Interviewer: The target is the PH domain of mouse Rho guanine nucleotide exchange factor 6: DIKTLGNVIFMSQVVMQHGACEEKEERYFLLFSSVLIMLSASPRMSGFMYQGKIPIAGMVVNRLDEIEGSDCMFEITGSTVERIVVHCNNNQDFQEWMEQLNRLTK

The starting design is a 74-residue minibinder: SEVLEMTVYIMEQVLENEPNEIKSPEEAAGIFMALNNYVMIEMGRPELIEKEYGEALRIAGEMAERFVEIKRNQ

The predicted pose of the binder on its target:
Amino acid sequence: DIKTLGNVIFMSQVVMQHGACEEKEERYFLLFSSVLIMLSASPRMSGFMYQGKIPIAGMVVNRLDEIEGSDCMFEITGSTVERIVVHCNNNQDFQEWMEQLNRLTK
Amino acid sequence: SEVLEMTVYIMEQVLENEPNEIKSPEEAAGIFMALNNYVMIEMGRPELIEKEYGEALRIAGEMAERFVEIKRNQ
């Protein structure tokens, strides 16, 4: 039910990678209290679509910024999602994503 | 439609709360269209994506104009 989403907690553009795939894809991530929604960030009209959702319940988030070459990056895993690696555009977005996602998943 | 109105309410929250995460009016319109796709699927009305496409595009333009107004007032 869409009415139970509540307010947008945070949103930013990110670059993400599925699994071990080297291919990087631009997305807009929109965070609600119960779900993270992923939209296309592609300038092509066919790419401006809903791409998927990840429930907050069962989501595991790990920082990757302590690994050389992985600045502003984190990973999402969980029972309903194949591992994705998220690259934030800047440190401010990264810190906010970590703060909000850790708060919701703790 | 009621479903399209739900997308508008959510997009207005995005514009009010996170305008600095949007790079351009064109991106605001694109985000609206992608969000509308999600809402119509989640409300069990995926047929409305095509059926109301023209109306959704017109409203996406309004969201782009709203974005410009918000950025001008910052």

How does it sit on the target?

Designer: Two helices and their connecting loop form the interface. The first helix runs along the target's N-terminal stretch, from Ile2 to Met11, and the loop follows the strand from Phe10 to Gln13. The second helix covers a largely hydrophobic surface that includes target Tyr28, Ile37, Leu39 and Tyr50, while binder Glu42 forms a salt bridge with target Lys53. However plausible, all these structures and binding effects are computed, not measured.

Interviewer: Is the Val14→Trp/Leu35→Ile candidate worth pursuing for binding?

Designer: No, it is predicted to bind worse. Originally, binder Val14 rests against target Met11, and binder Leu35 grazes target Leu39. The candidate cannot be placed reliably. Tryptophan may be too bulky, but either mutation could be responsible.

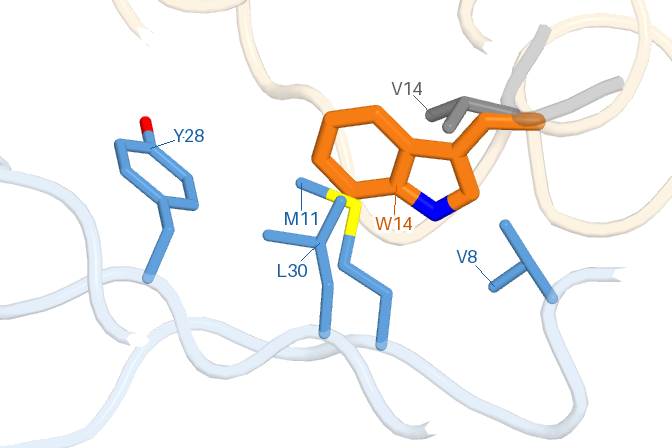
Val14→Trp overlaid on the earlier pose, with the old side chain gray, the new one orange, and target Val8, Met11, Tyr28 and Leu30 blue. Here and below, any dashes link polar atoms that lie close in one sampled model; the text counts only contacts that most of the models share.

Interviewer: Suppose Val14→Ala were present. Would this become a poorer binder?

Designer: No, it should be about as good, by prediction. Alanine trades contact with target Met11 for target Val8, which may compensate. The starting design remains the current lead.

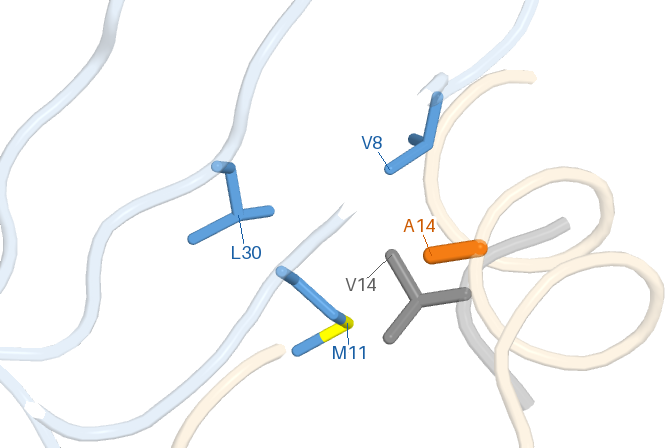
Val14→Ala beside target Val8, Met11 and Leu30.

Interviewer: What's the verdict on Tyr38→Phe?

Designer: Favourable: predicted binding improves greatly. This second-helix ring keeps its contacts with target Ile2, Ile37 and Tyr50 and adds Leu5. Removing the hydroxyl probably suits such greasy surroundings, since burying a polar group without a partner is costly. Binder Gln13 and Ile41 also gain contact with target Val8 and Tyr50, respectively. This becomes the current lead.

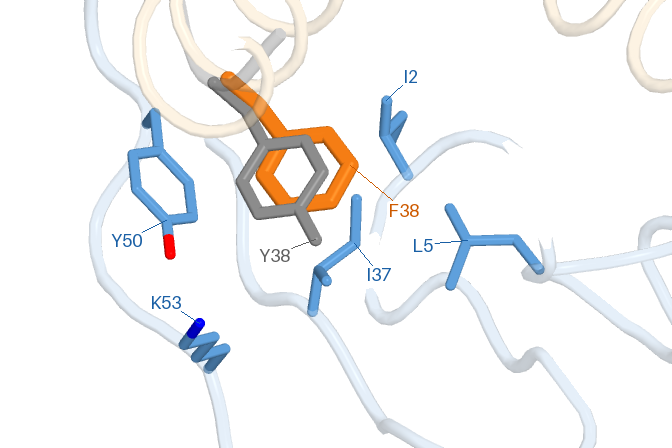
Tyr38→Phe among target Ile2, Leu5, Ile37 and Tyr50.

Interviewer: With Phe38 in place, is Val14→Ala worth pursuing?

Designer: No, now it is predicted to bind far worse. Alanine only skims target Val8 and Met11. Binder Gln13 loses its packing and backbone hydrogen bond with target Val8, and binder Phe38 loses target Leu5. Valine seems to support this lead's particular fit, so a mutation tolerated in one design can be costly in another.

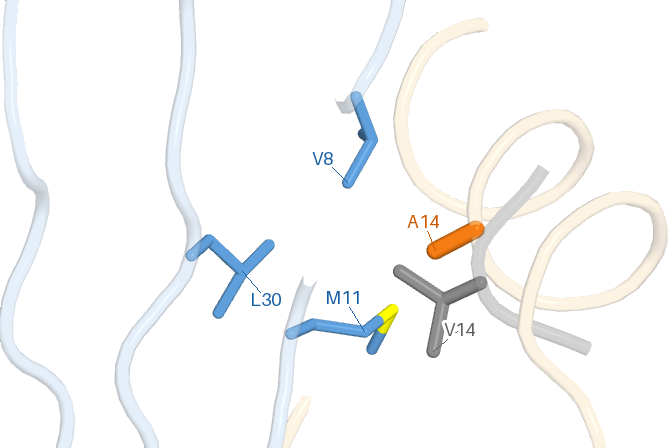
Val14→Ala with target Val8, Met11 and Leu30.

Interviewer: Suppose Lys23→Arg/Asn37→Gln were present. Would binding be poorer?

Designer: No, it is expected to be far better. In the binder's loop, Arg23 gives up lysine's hydrogen bond to target Gln13. On the second helix, Asn37 only brushes target Phe48 and Met49, whereas the longer Gln37 hydrogen-bonds to the backbone of target Tyr50. That reach could explain the gain, though this pair alone cannot establish it. Both mutations enter the current lead.

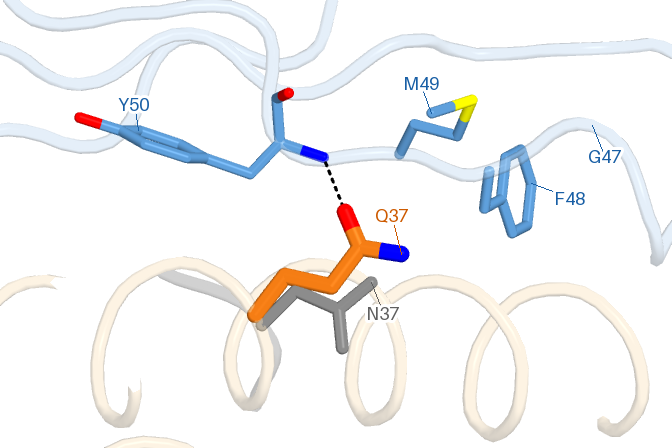
Asn37→Gln beside target Phe48, Met49 and Tyr50.

Interviewer: What's the verdict on Ala34→Phe?

Designer: Unfavourable, with much weaker predicted binding. Binder Ala34 lies against target Leu39, Phe48 and Met49, and with phenylalanine no dependable pose emerges. The helix probably sits too close to the target here to admit a ring.

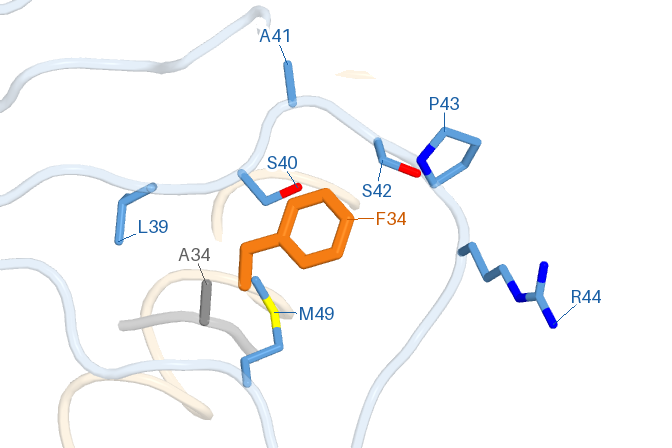
Ala34→Phe near target Leu39, Ser40, Ala41 and Met49.

Interviewer: Is Gln37→Val worth pursuing?

Designer: No, modelled binding is worse. Valine touches target Tyr50, but its side chain cannot make glutamine's hydrogen bond to that residue's backbone. Packing alone appears to be an inadequate substitute.

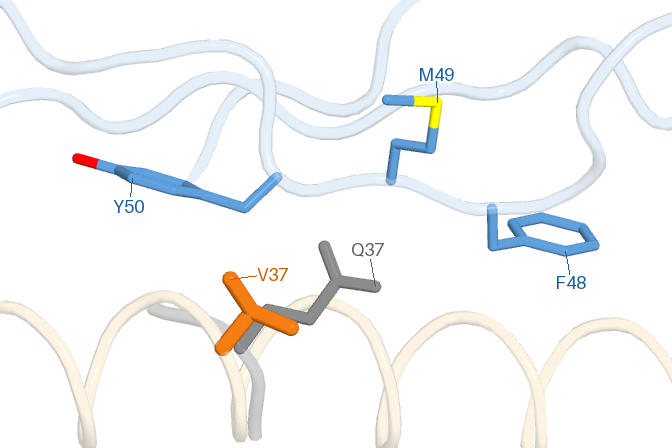
Gln37→Val beside target Phe48, Met49 and Tyr50.

Interviewer: Suppose the binder carried Glu21→Ile/Ile31→Asn. Would it be poorer?

Designer: Yes, far poorer in the prediction. Binder Glu21 lies against target Met11 and Ser12 and makes backbone-mediated hydrogen bonds with target Gln13 and Tyr28. Binder Ile31 also packs against that tyrosine. The candidate has no trustworthy pose, and the effect of a less polar loop cannot be separated from that of a more polar helix.

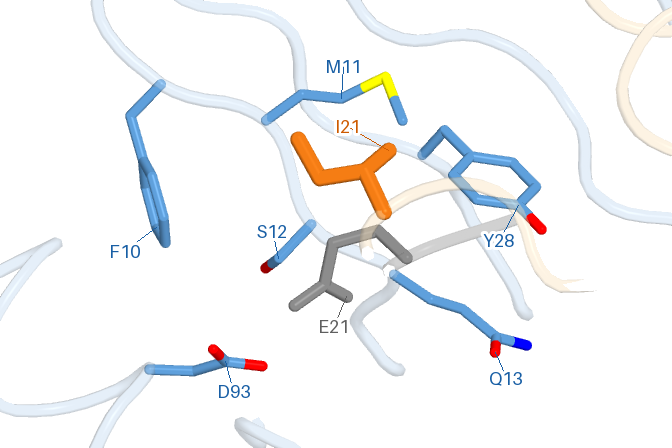
Glu21→Ile overlaid on the earlier pose, near target Met11, Ser12, Gln13, Tyr28 and Asp93.

Interviewer: What's the verdict on Glu42→Tyr?

Designer: Unfavourable: computed binding falls sharply. Tyrosine hydrogen-bonds to target Thr4 and touches Leu5, but gives up glutamate's contact with Ile2 and its salt bridge to Lys53. Binder Phe38 loses target Ile2 as well. The new contacts apparently cannot replace that charge pair and packing.

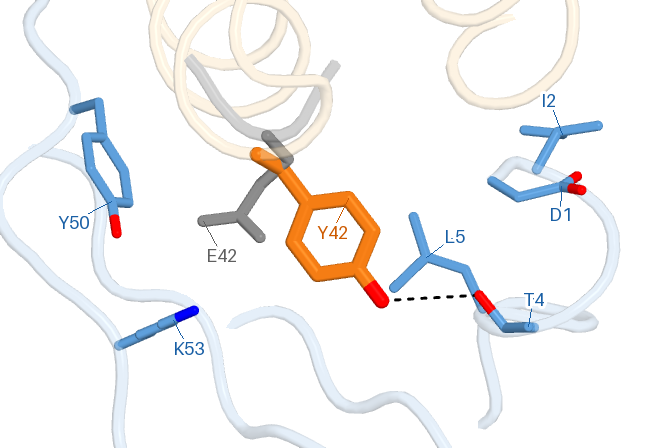
Glu42→Tyr among target Ile2, Thr4, Leu5 and Lys53.

Interviewer: Is the Gln37→Thr candidate worth pursuing?

Designer: No, it is predicted to bind far worse. Like valine, threonine touches target Tyr50 without the backbone hydrogen bond, and binder Leu35 also loses target Leu39. Polarity alone seems insufficient without glutamine's reach.

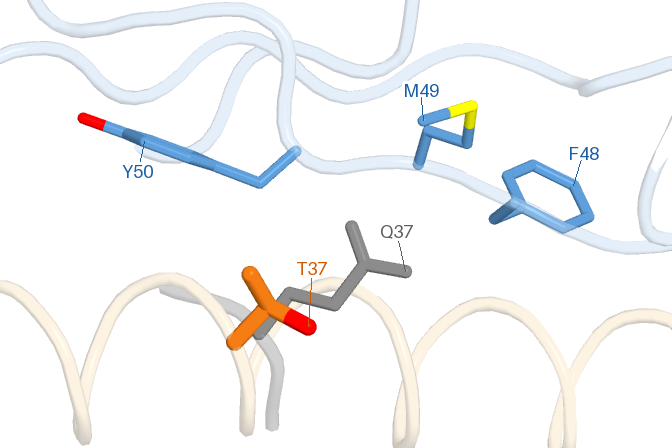
Gln37→Thr beside target Phe48, Met49 and Tyr50.

Interviewer: Suppose Arg23→Glu/Gly30→Leu were present. Would binding suffer?

Designer: Yes, the predicted loss is large. Binder Arg23 grazes target Gln13, Glu26 and Tyr28, while glutamate finds no lasting partner. Binder Gly30 sits near target Met45 and Phe48, but leucine meets Ile2, Leu5 and Ile37 in a different pose. There may be no room for it in the original arrangement, though neither mutation is tested alone.

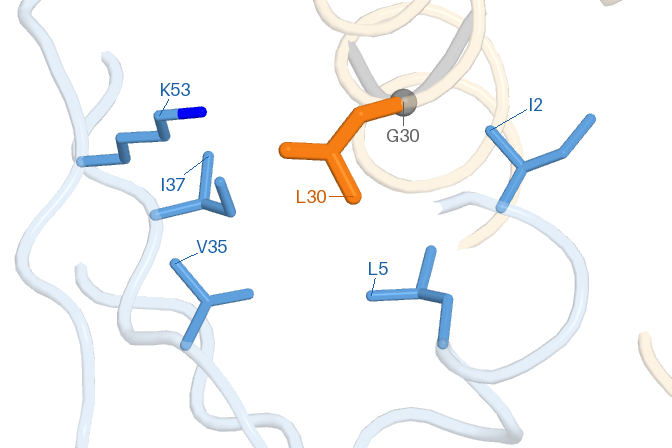
Gly30→Leu with the old binder overlaid on the new pose, near target Ile2, Leu5 and Ile37.

Interviewer: What's the verdict on Ile31→Trp?

Designer: Unfavourable, with weaker binding expected. Tryptophan keeps target Tyr28 and adds Met11, Leu39 and Phe48. Other contacts rearrange: some appear, but binder Ile10, Glu18 and Glu21 lose target Phe32, Phe10 and Met11, respectively. The large ring may gain local packing at the expense of the wider fit.

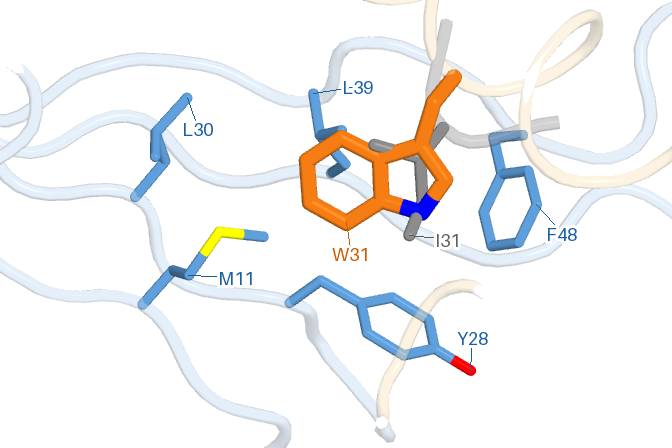
Ile31→Trp among target Met11, Tyr28, Leu39 and Phe48.

Interviewer: Is Glu2→Leu worth pursuing?

Designer: No, predicted binding is worse. At the start of the first helix, binder Glu2 only just reaches target Lys3, and leucine makes no consistent contact. So small a change does not clearly explain the result.

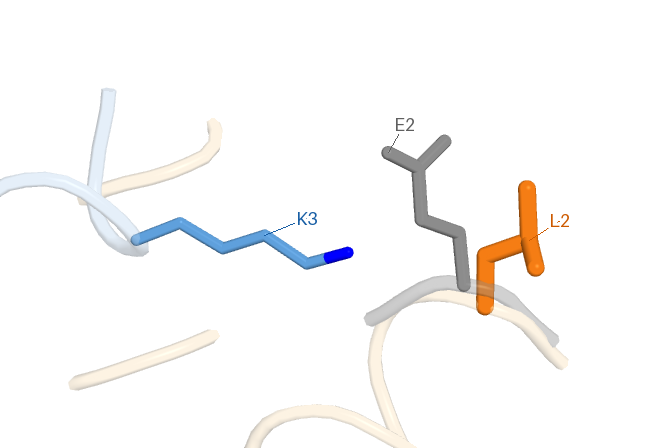
Glu2→Leu near target Lys3.

Interviewer: Suppose Glu27→Ile/Met43→Trp were present. Would this be a poorer binder?

Designer: Yes, a much poorer one, as modelled. Binder Glu27 hydrogen-bonds to target Tyr28 and touches Phe48, while binder Met43 rests on target Ile2. With both ends of the second helix altered, no convincing pose remains. The missing hydrogen bond, the added bulk or both could be responsible.

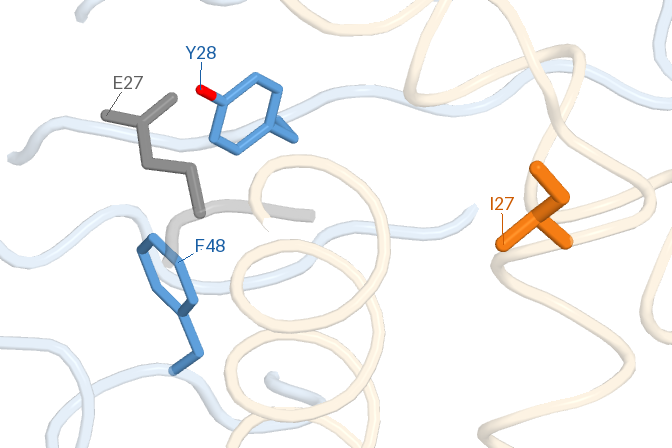
Glu27→Ile overlaid on the earlier pose, beside target Tyr28 and Phe48.

Interviewer: What's the verdict on Glu2→Asn?

Designer: Neutral. Predicted binding is about the same, so the current lead stays. Asparagine loses the faint contact with target Lys3 just as leucine does, so that loss alone is unlikely to explain leucine's penalty. This position may simply prefer a polar residue.

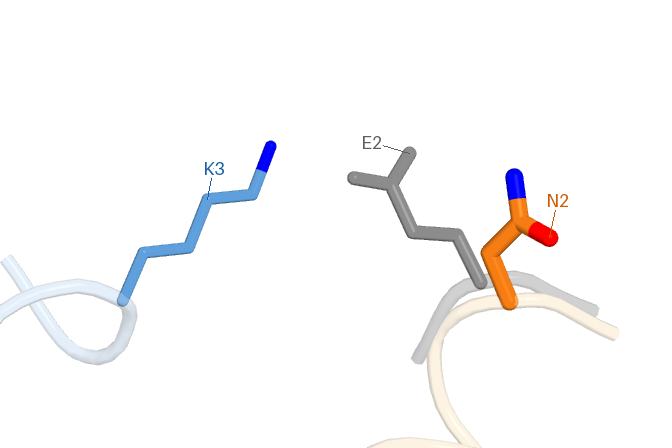
Glu2→Asn near target Lys3.

Interviewer: Is Arg23→Lys worth pursuing?

Designer: Yes, it is predicted to bind better. Where arginine makes only glancing contacts, lysine packs against target Gln13 and hydrogen-bonds to it, with a backbone hydrogen bond to target Tyr28 as well. Binder Ile22 also gains target Met11, although a few contacts elsewhere lapse. The charge is the same, so shape probably matters. This becomes the current lead, and because it restores the original lysine, it points to Gln37 as the source of the earlier pair's gain.

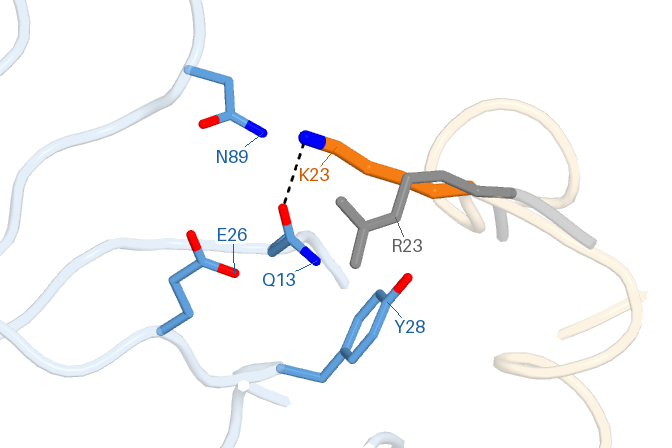
Arg23→Lys among target Gln13, Glu26, Tyr28 and Asn89.

Interviewer: Suppose Ile22→Trp were present. Would binding be poorer?

Designer: Yes, far poorer by prediction. Tryptophan keeps isoleucine's contact with target Met11 and adds Tyr28. However, binder Glu21 loses target Met11 and Ser12, and binder Val14 loses target Val8. The extra bulk may unseat the loop.

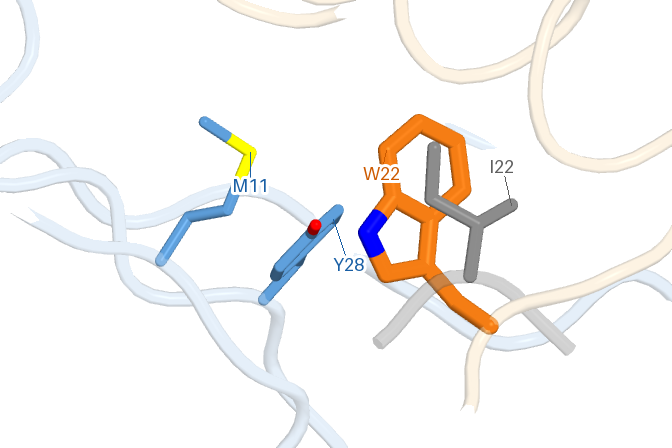
Ile22→Trp beside target Met11 and Tyr28.

Interviewer: What's the verdict on Glu18→Phe/Ile41→Glu?

Designer: Neutral, with computed binding essentially unchanged. In the loop, binder Phe18 keeps target Phe10 and Met11 and adds Val8, while binder Glu41 touches target Tyr50 as isoleucine does. Other contacts come and go. The mutations may each be tolerated or may cancel out, and neither is carried forward.

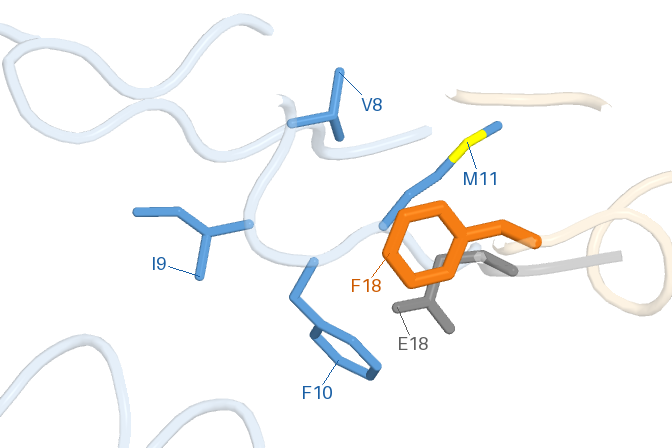
Glu18→Phe beside target Val8, Phe10 and Met11.

Interviewer: Is Glu21→Lys worth pursuing?

Designer: No, it is expected to bind worse. Glutamate sits near the like-charged target Asp93, and lysine forms a salt bridge there while keeping target Met11 and Ser12. Yet binder Lys23 loses its packing against target Gln13 and its backbone hydrogen bond with target Tyr28. Disturbing the loop may cost more than the charge pair returns.

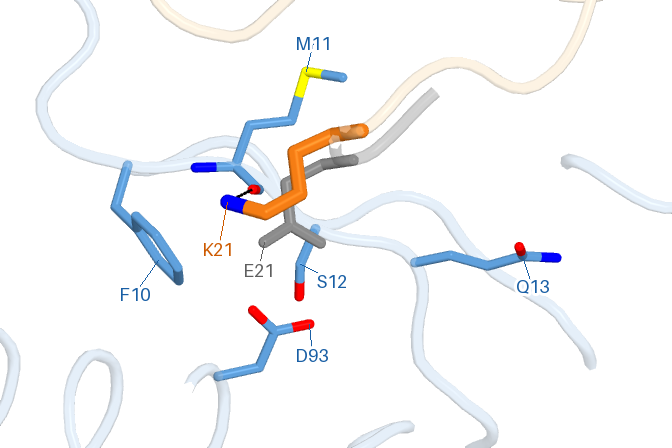
Glu21→Lys near target Met11, Ser12, Gln13 and Asp93.

Interviewer: Which design comes out best overall?

Designer: The one carrying Asn37→Gln/Tyr38→Phe, with binder Lys23 restored. It has a confidently modelled interface and is predicted to bind far better than the start.

Its sequence is: SEVLEMTVYIMEQVLENEPNEIKSPEEAAGIFMALNQFVMIEMGRPELIEKEYGEALRIAGEMAERFVEIKRNQ

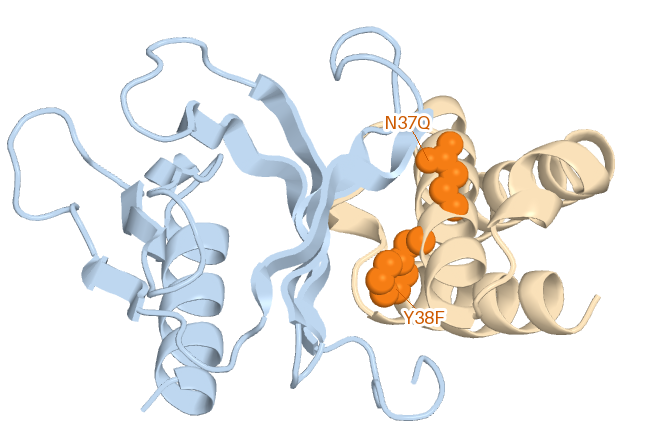
The whole final complex, with the target pale blue, the binder pale orange, and the Asn37→Gln/Tyr38→Phe side chains as orange spheres.

Interviewer: So what does this target want from a binder?

Designer: The predictions favour phenylalanine at binder position 38, against target Ile2, Leu5, Ile37 and Tyr50, and glutamine at 37, long enough to hydrogen-bond to the target backbone at Phe48 and Tyr50. On the same helix, they favour a small Ala34, a medium-sized hydrophobic Ile31, and an acidic Glu42 paired with target Lys53.

Elsewhere on the binder, they favour Val14 against target Met11 once Phe38 is present, and a loop that keeps Glu21, Ile22 and Lys23 along the target's strand. Binder position 2 appears to prefer a polar side chain. Keeping binder Glu27 and Gly30 looks prudent, though that evidence comes only from paired mutations.

They argue against large aromatics at binder positions 22, 31, 34 and 42, and short branched side chains at 37. Even extra packing or a new salt bridge can weaken predicted binding when neighbouring contacts are lost along the way.